The target is the transcriptional activator protein LysR from Pseudomonadota.

Target sequence: MKLRHLEIFYAVMTCGSLSRAAEALNISQPAASKALKSAEMRLGFTLFQRVRGKLLPTSEAITLFEKAQSIYQDLDNLRLLADNLARDPRAKITLGWSAKPGG

Starting antibody Fv, with heavy (HC) and light (LC) chains each numbered sequentially: VH: EVQLVQSGAEVKKPGESLKISCKGSGYSFTYIEIGWVRQMPGKGLEWMGMILPFISKSYYSEKFKVQVTISADKSISTAYLQWSSLKASDTAMYYCARPGGPRHIYLGYWGQGTLVTVSS VL: DIVMTQTPLSLSVTPGQPASISCRSSQSLLNSFGNTVLHWYLQKPGQSPQLLIYEVSNRASGVPDRFSGSGSGTDFTLKISRVEAEDVGVYYCMQSLTLISTFGQGTKVEIK

Modelled complex:
Amino acid sequence: MKLRHLEIFYAVMTCGSLSRAAEALNISQPAASKALKSAEMRLGFTLFQRVRGKLLPTSEAITLFEKAQSIYQDLDNLRLLADNLARDPRAKITLGWSAKPGG
Amino acid sequence: EVQLVQSGAEVKKPGESLKISCKGSGYSFTYIEIGWVRQMPGKGLEWMGMILPFISKSYYSEKFKVQVTISADKSISTAYLQWSSLKASDTAMYYCARPGGPRHIYLGYWGQGTLVTVSS
Amino acid sequence: DIVMTQTPLSLSVTPGQPASISCRSSQSLLNSFGNTVLHWYLQKPGQSPQLLIYEVSNRASGVPDRFSGSGSGTDFTLKISRVEAEDVGVYYCMQSLTLISTFGQGTKVEIK
Repeated sequence: MKLRHLEIFYAVMTCGSLSRAAEALNISQPAASKALKSAEMRLGFTLFQRVRGKLLPTSEAITLFEKAQSIYQDLDNLRLLADNLARDPRAKITLGWSAKPGG
Repeated sequence: EVQLVQSGAEVKKPGESLKISCKGSGYSFTYIEIGWVRQMPGKGLEWMGMILPFISKSYYSEKFKVQVTISADKSISTAYLQWSSLKASDTAMYYCARPGGPRHIYLGYWGQGTLVTVSS
Repeated sequence: DIVMTQTPLSLSVTPGQPASISCRSSQSLLNSFGNTVLHWYLQKPGQSPQLLIYEVSNRASGVPDRFSGSGSGTDFTLKISRVEAEDVGVYYCMQSLTLISTFGQGTKVEIK
């Protein structure tokens, strides 16, 4: 899954609608819809389903979103550690000792 | 637990600059919006704008578009509201707030507020 | 910006009696996902605002069932079936249809 597919998926999940996500990413709503469909094709499953007139995330989409948040949390923690190394070249990082527990 | 902790009260003079902060904890700061709300003394709530930290992009209501700058530092999970030149009319309580969770576009978590007083 | 208009702006209620607050939006708040993005907040004296009702009719966690929301399109109502002393404060409706949200003017609820 490409980074831009994750970005459109995440924007739709957090902004709560396609129009808000498109506004946030500064693209047209048709472009956002096309990008979301492209993401579903690459994933091999749908991300949203219509239930009683509402568009809801699928169980796969909820699972993907929750896991992506955990991964991004760990990446942000790793970036903070690396930034500390850049500011103090004598600081050392050894894998497995200071890593934050995660998925 | 999710918490939004704002910087302390400020007493300033007209013409001074100011930057107040909102530190988020207990969640992935990068991927959830932070909004700012003004409440002038004895007045109602006014939406000022918001930032999406993931793309480092801020969005403003027309009233506040040129009056303030909204920014964030993802490395310390902190959003900012900033004035380059304060006016007496900027005297207000300022709240930060974020959605209740993913897919939720209502303000479920609020900071404690930062009182800004601008007087001679 | 979407204009949100609350009525009344002030309400004085005898304890135990019902109260009703109206909110009208300048355009439909139904989004493309089928959600109506109208929310209600209470700001008690000296406190930060707190969420009461999200998406028209869903009570937030810990909100008593004497609070209920209804409406569709552009017209919305918050009802308190029996007002208690702890319900005093200012009630706001808010829309989140676009990235630029807006609040109603607020309705101050007082006890007689």

All structures and binding outcomes here come from computed models of the complex, not from measurements.

The first mutant pairs HC E33S with LC T98S, and its binding is likely to be poorer than that of the starting design, our template. In the template, HC E33 in CDR-H1 forms a salt bridge with target R20, while the backbone of LC T98 in CDR-L3 hydrogen-bonds to the same arginine. The mutant cannot be placed reliably on the target. I suspect the lost negative charge, since serine cannot make that salt bridge, but the two edits are not separated.

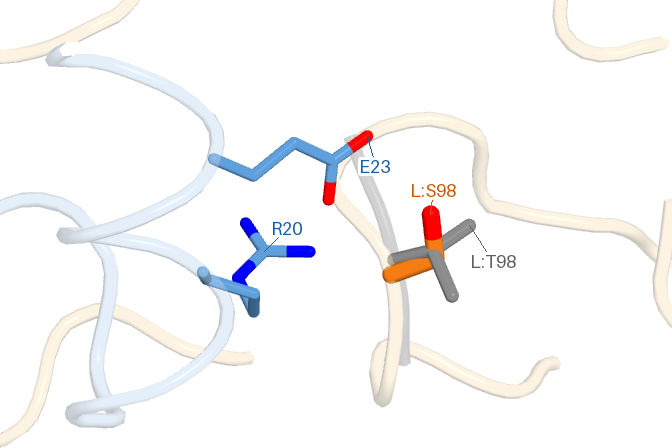
LC T98S beside target R20 and E23, with the old side chain gray, the new one orange and the target's residues blue. Only one of the repeated predictions is pictured each time, with dashes for its possible hydrogen bonds; a bond that most other predictions lack is treated as absent in the text.

If LC F33I is made, the antibody is predicted to bind far worse than the template. This CDR-L1 phenylalanine lies against target V12, G16, S17, L18, F48 and L55, and shares a main-chain hydrogen bond with L55. The isoleucine gives no trustworthy pose, so I can only infer that a shorter, β-branched side chain fits this spot badly despite being hydrophobic.

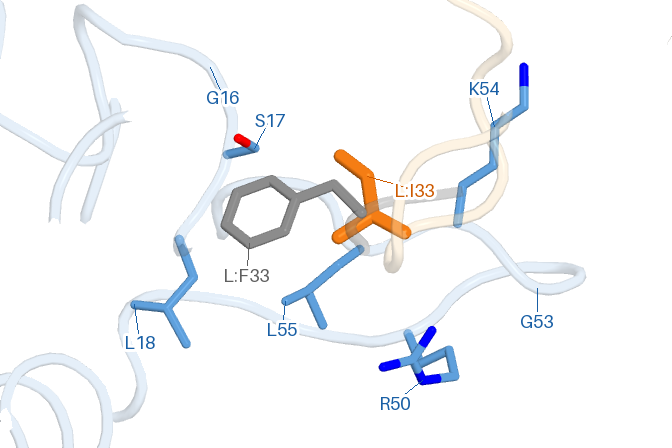
LC F33I, laid onto the template's pose, near target G16, S17, L18 and L55.

Putting arginine there, LC F33R, sharply lowers predicted binding. Again the complex has no well-defined arrangement. A long, positively charged side chain is plausibly hard to accommodate where the ring meets target V12, L18 and L55.

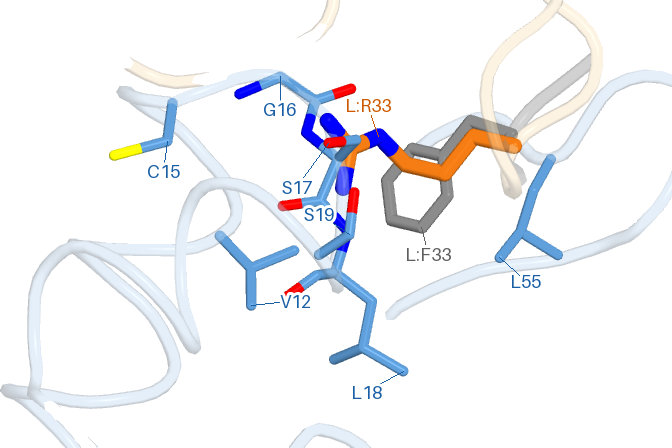
LC F33R, superimposed on the template's pose, with target V12, S17, L18 and L55.

The LC T98E edit is expected to leave the antibody much less able to bind. The threonine holds target R20 through its backbone, which glutamate could do in principle, yet no dependable pose emerges. Target E23 is nearby, so repulsion between the two carboxylates is one possible cause.

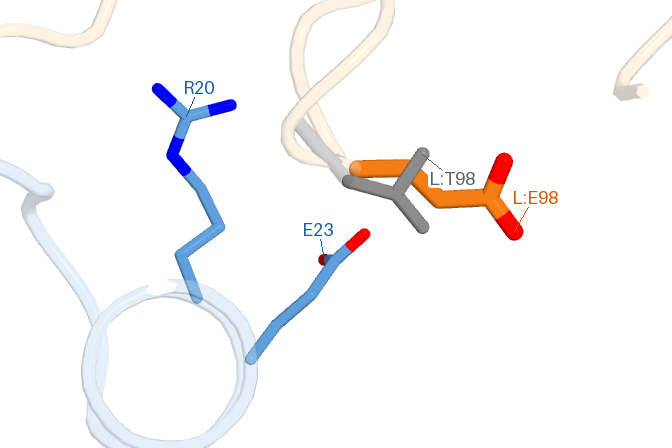
LC T98E, laid onto the template's pose, beside target R20 and E23.

Modelled binding by the mutant combining HC K57H and LC S32M trails far behind the template's. HC K57 in CDR-H2 only grazes target A24 and N26, and LC S32 in CDR-L1 only brushes target S17, L18, S19 and R50. Such faint contacts do not explain so large a loss, and the mutant offers no reliable structure to inspect. Methionine may need more room than serine leaves, but either edit could be responsible.

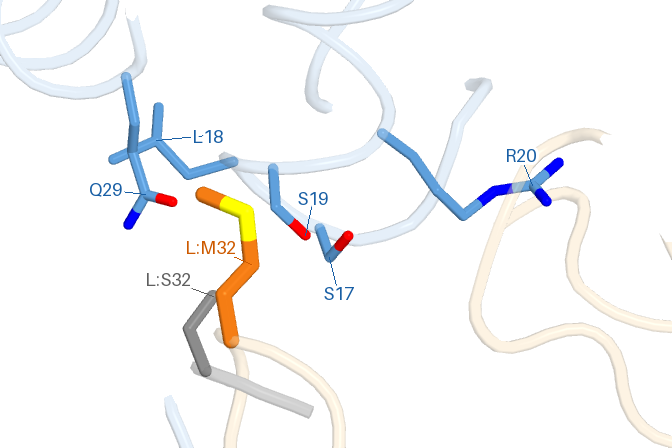
LC S32M, overlaid on the template's pose, near target S17, L18, S19 and Q29.

The antibody bearing HC Y31G and LC F33D is predicted to stick to the target far better than the template. In CDR-H1, the tyrosine rests against target Y10 and Y72, whereas glycine merely skims Y10, T14, F65 and Q69. LC D33 gives up the ring's contacts with target V12, G16 and F48, but keeps S17 and L55, including the main-chain bond, and adds a hydrogen bond to the L18 backbone. Elsewhere, HC L52 now meets target C15, and framework residue HC K74 reaches target D76, though close to the like charge of R79.

A short carboxylate is a good partner for a backbone amide, and removing the tyrosine may let the heavy chain settle differently. Neither edit can take the credit alone, and both go into the new template.

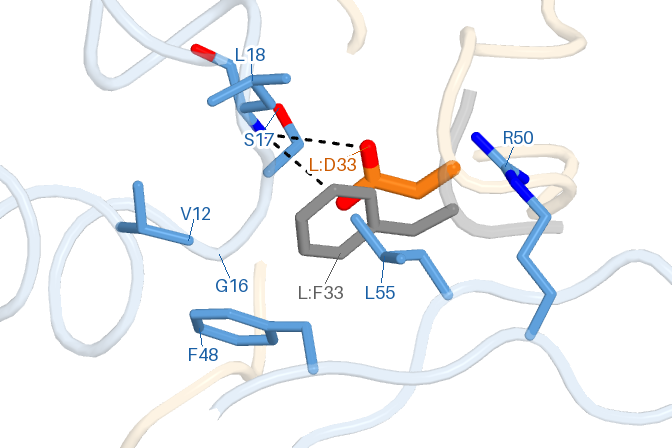
LC F33D among target V12, S17, L18, F48 and L55.

With HC F54V, binding is likely to be poorer. The CDR-H2 phenylalanine covers target Y10 and A11, while valine keeps Y10 and trades A11 for Y72. The broad ring probably covers this helix face better than a small branched group can, and the template retains it.

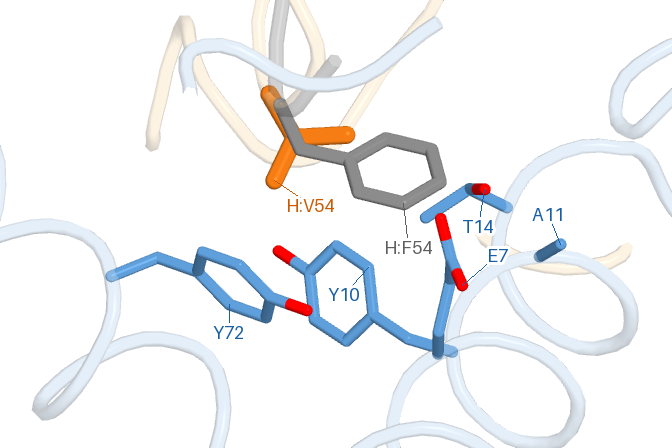
HC F54V with target Y10, A11 and Y72.

If HC T30N is made, the model has the antibody binding better. This CDR-H1 threonine hydrogen-bonds to target D76 in the starting design, but in the current template it has only glancing contact with Y10, Y72 and D76. Asparagine makes the D76 bond, presumably because its amide reaches farther than the hydroxyl. The edit is carried forward.

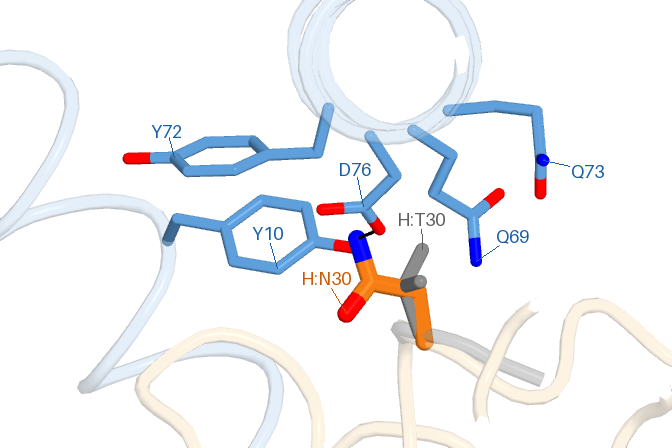
HC T30N near target Y10, Y72 and D76.

Together, HC I32F and HC I105T raise computed binding. In CDR-H1, I32 has no consistent partner, and F32 comes lightly against target T14 and Q69. In CDR-H3, I105 leans on target G16 and R20, and T105 keeps the R20 contact. The backbone of HC N30 also gains a hydrogen bond to target Y10. The ring may adjust how CDR-H1 sits, and threonine may suit the charged neighborhood of R20, but their contributions cannot be told apart. Both join the template.

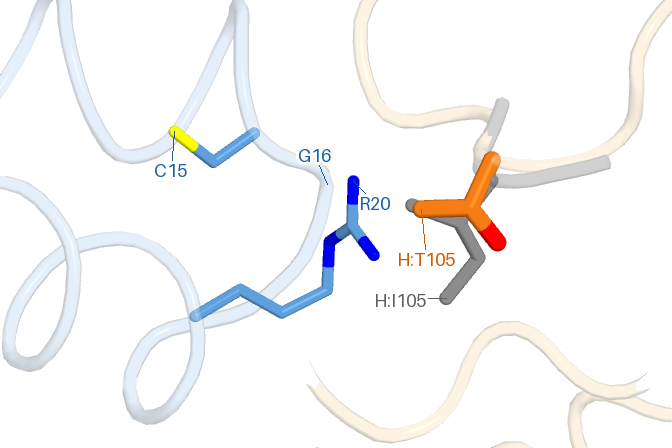
HC I105T beside target C15, G16 and R20.

The LC S96T edit is expected to leave the antibody about as able to bind as before. Either residue at this CDR-L3 position hydrogen-bonds to target R20 through its backbone, so the extra methyl seems to matter little. HC Y59 loses its contact with target A24 at no evident cost. The template keeps serine.

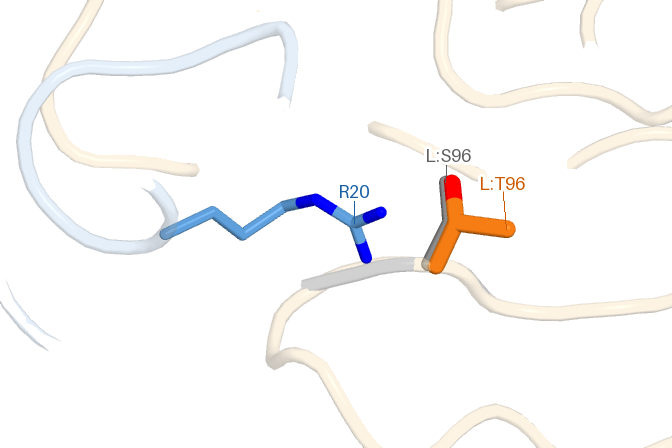
LC S96T next to target R20.

Predicted binding by the HC G31E mutant falls short of the template's. Where glycine hardly reaches the target, glutamate presses against F65 and Q69 and hydrogen-bonds to Q69. Hydrogen bonds also appear from HC R103, LC S32 and LC G34 to target V12, L18 and K54, respectively. However, HC S28 loses target Q69 and HC P102 loses target F65. I read this as glutamate displacing its neighbors from those same residues, perhaps with a cost for partly burying its charge. Glycine stays.

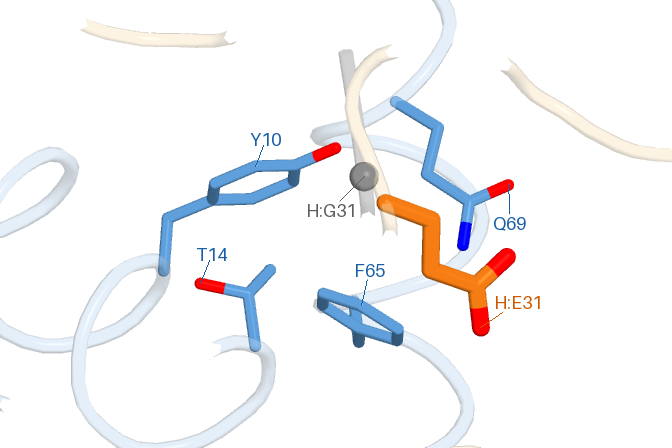
HC G31E with target Y10, T14, F65 and Q69.

The antibody carrying HC R103Y and LC D33L is modelled as holding the target about as well as the template does. HC R103 in CDR-H3 lies across target V12, M13, F48 and P57 and hydrogen-bonds to the backbones of M13, G16 and L55. Tyrosine keeps all this except the G16 bond, and spreads onto G16, L55 and L56. LC L33 still touches target S17 and L55 and keeps its main-chain bond, but cannot make aspartate's bond to L18. The hydrogen bonds from HC N30 to target Y10 and from LC L99 to target E23 also go, as does the contact of HC F54 with target Y72. Gains and losses may be cancelling, and neither edit is kept.

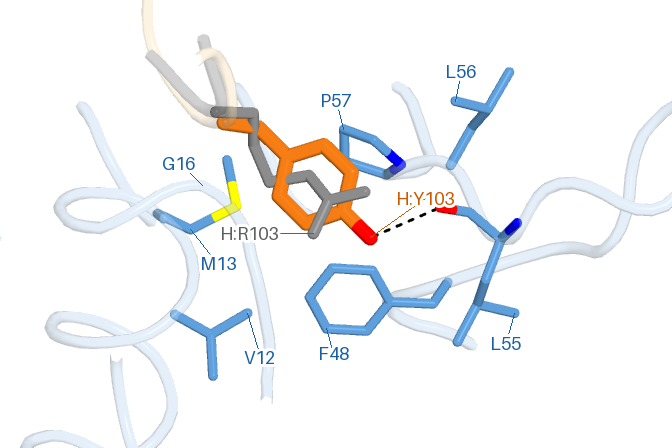
HC R103Y against target V12, M13, F48, L55 and P57.

With HC R103L alone, binding is likely to be comparable to the template's. Leucine contacts target V12, G16, F48, L56 and P57 and preserves the main-chain bond to M13, while arginine's side-chain hydrogen bonds disappear. LC N35 picks up target K54, but HC F54, I55 and Y59 let go of target Y72, L25 and A24, respectively. A positive charge thus looks dispensable on this largely nonpolar patch. The template is unchanged.

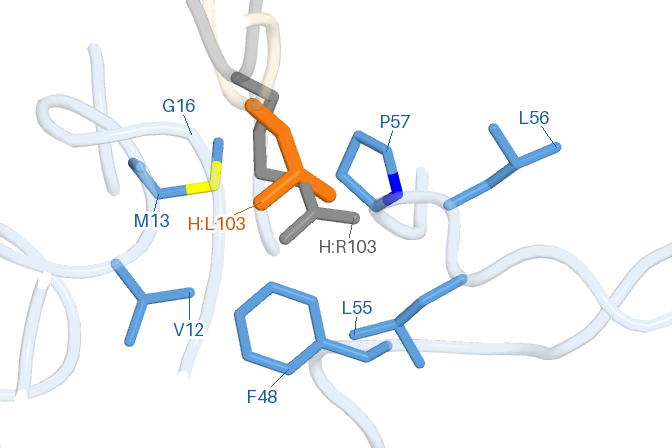
HC R103L against target V12, G16, F48, L56 and P57.

If HC R103F is made, the antibody is predicted to bind better. The ring keeps arginine's contacts with target V12, M13, F48 and P57 and the main-chain bond to M13. It lies against G16, S17 and L55 as well, replacing the side-chain hydrogen bonds. The HC G31 backbone gains a bond to target T14, while the HC N30 backbone loses its bond to target Y10, and HC I55 and Y59 release target L25 and A24. A flat aromatic group probably fills this patch more fully than leucine or a flexible arginine. This mutant becomes the template.

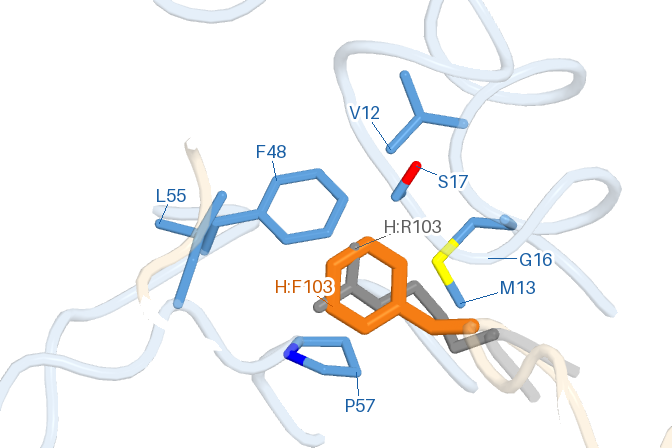
HC R103F among target V12, M13, G16, S17, F48, L55 and P57.

From there, HC F103Y keeps predicted binding roughly steady. Tyrosine covers the same target residues apart from S17 and adds a hydrogen bond to the L55 backbone, and LC S32 gains one to target Q29. The ring appears to do the work, with little net benefit from the hydroxyl, so phenylalanine stays. This also hints that LC D33L offsets a gain from tyrosine in the earlier pair, though that edit is never tested alone.

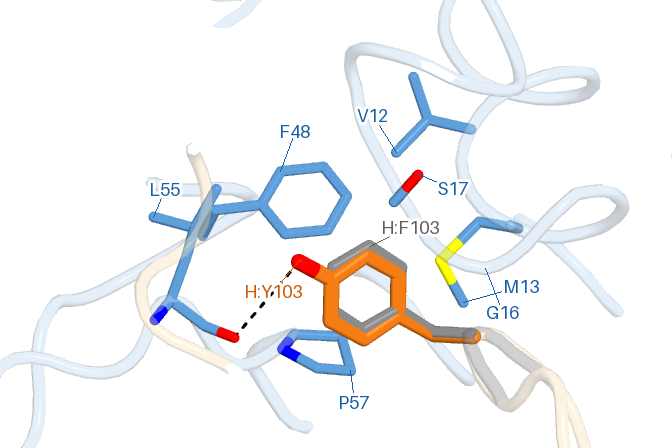
HC F103Y among target V12, M13, S17, F48, L55 and P57.

The best design overall carries HC T30N, Y31G, I32F, R103F and I105T with LC F33D. Its interface is modelled with confidence, and it is predicted to bind far better than the starting design.

Final sequence: VH: EVQLVQSGAEVKKPGESLKISCKGSGYSFNGFEIGWVRQMPGKGLEWMGMILPFISKSYYSEKFKVQVTISADKSISTAYLQWSSLKASDTAMYYCARPGGPFHTYLGYWGQGTLVTVSS VL: DIVMTQTPLSLSVTPGQPASISCRSSQSLLNSDGNTVLHWYLQKPGQSPQLLIYEVSNRASGVPDRFSGSGSGTDFTLKISRVEAEDVGVYYCMQSLTLISTFGQGTKVEIK

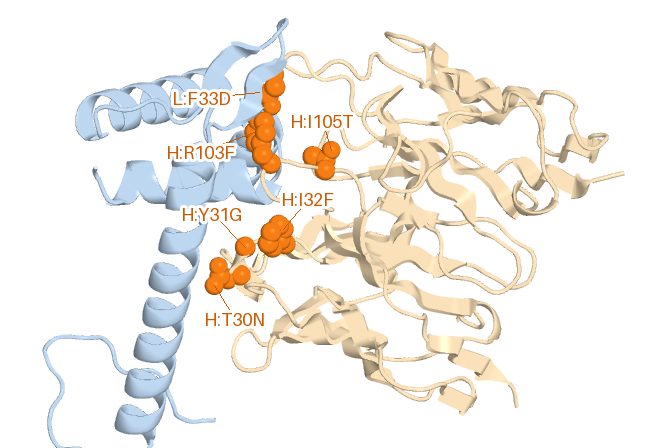
The whole final complex, with the target pale blue, the antibody pale orange and the side chains that differ from the start as orange spheres.

For this target, the predictions favor an aromatic ring at HC 103, lying on the patch formed by target V12, M13, F48, L55 and P57, and another at HC 54 over target Y10 and A11. Target R20 is held by an acidic side chain at HC 33, with help from HC T105, LC L99 and the backbone of LC T98. At HC 30 they favor asparagine, whose amide can change partners: in the final model it bonds to target Y10 and the Q69 backbone rather than D76. They favor glycine at HC 31, where the backbone bonds to target T14 and seems to leave room for HC S28 and P102 to reach target Q69 and F65. At LC 33 the best design has aspartate, tied to the backbones of target L18 and L55, although its benefit, like those of HC F32 and T105, is seen only as part of a pair.

The predictions disfavor valine at HC 54 and glutamate at HC 31. In the starting background they also disfavor isoleucine or arginine at LC 33, glutamate at LC 98, and the pairs HC E33S with LC T98S and HC K57H with LC S32M. Extra hydrogen bonds do not reliably improve predicted binding here, so a new side chain is best judged by how it fits the surface and which contacts it lets its neighbors keep.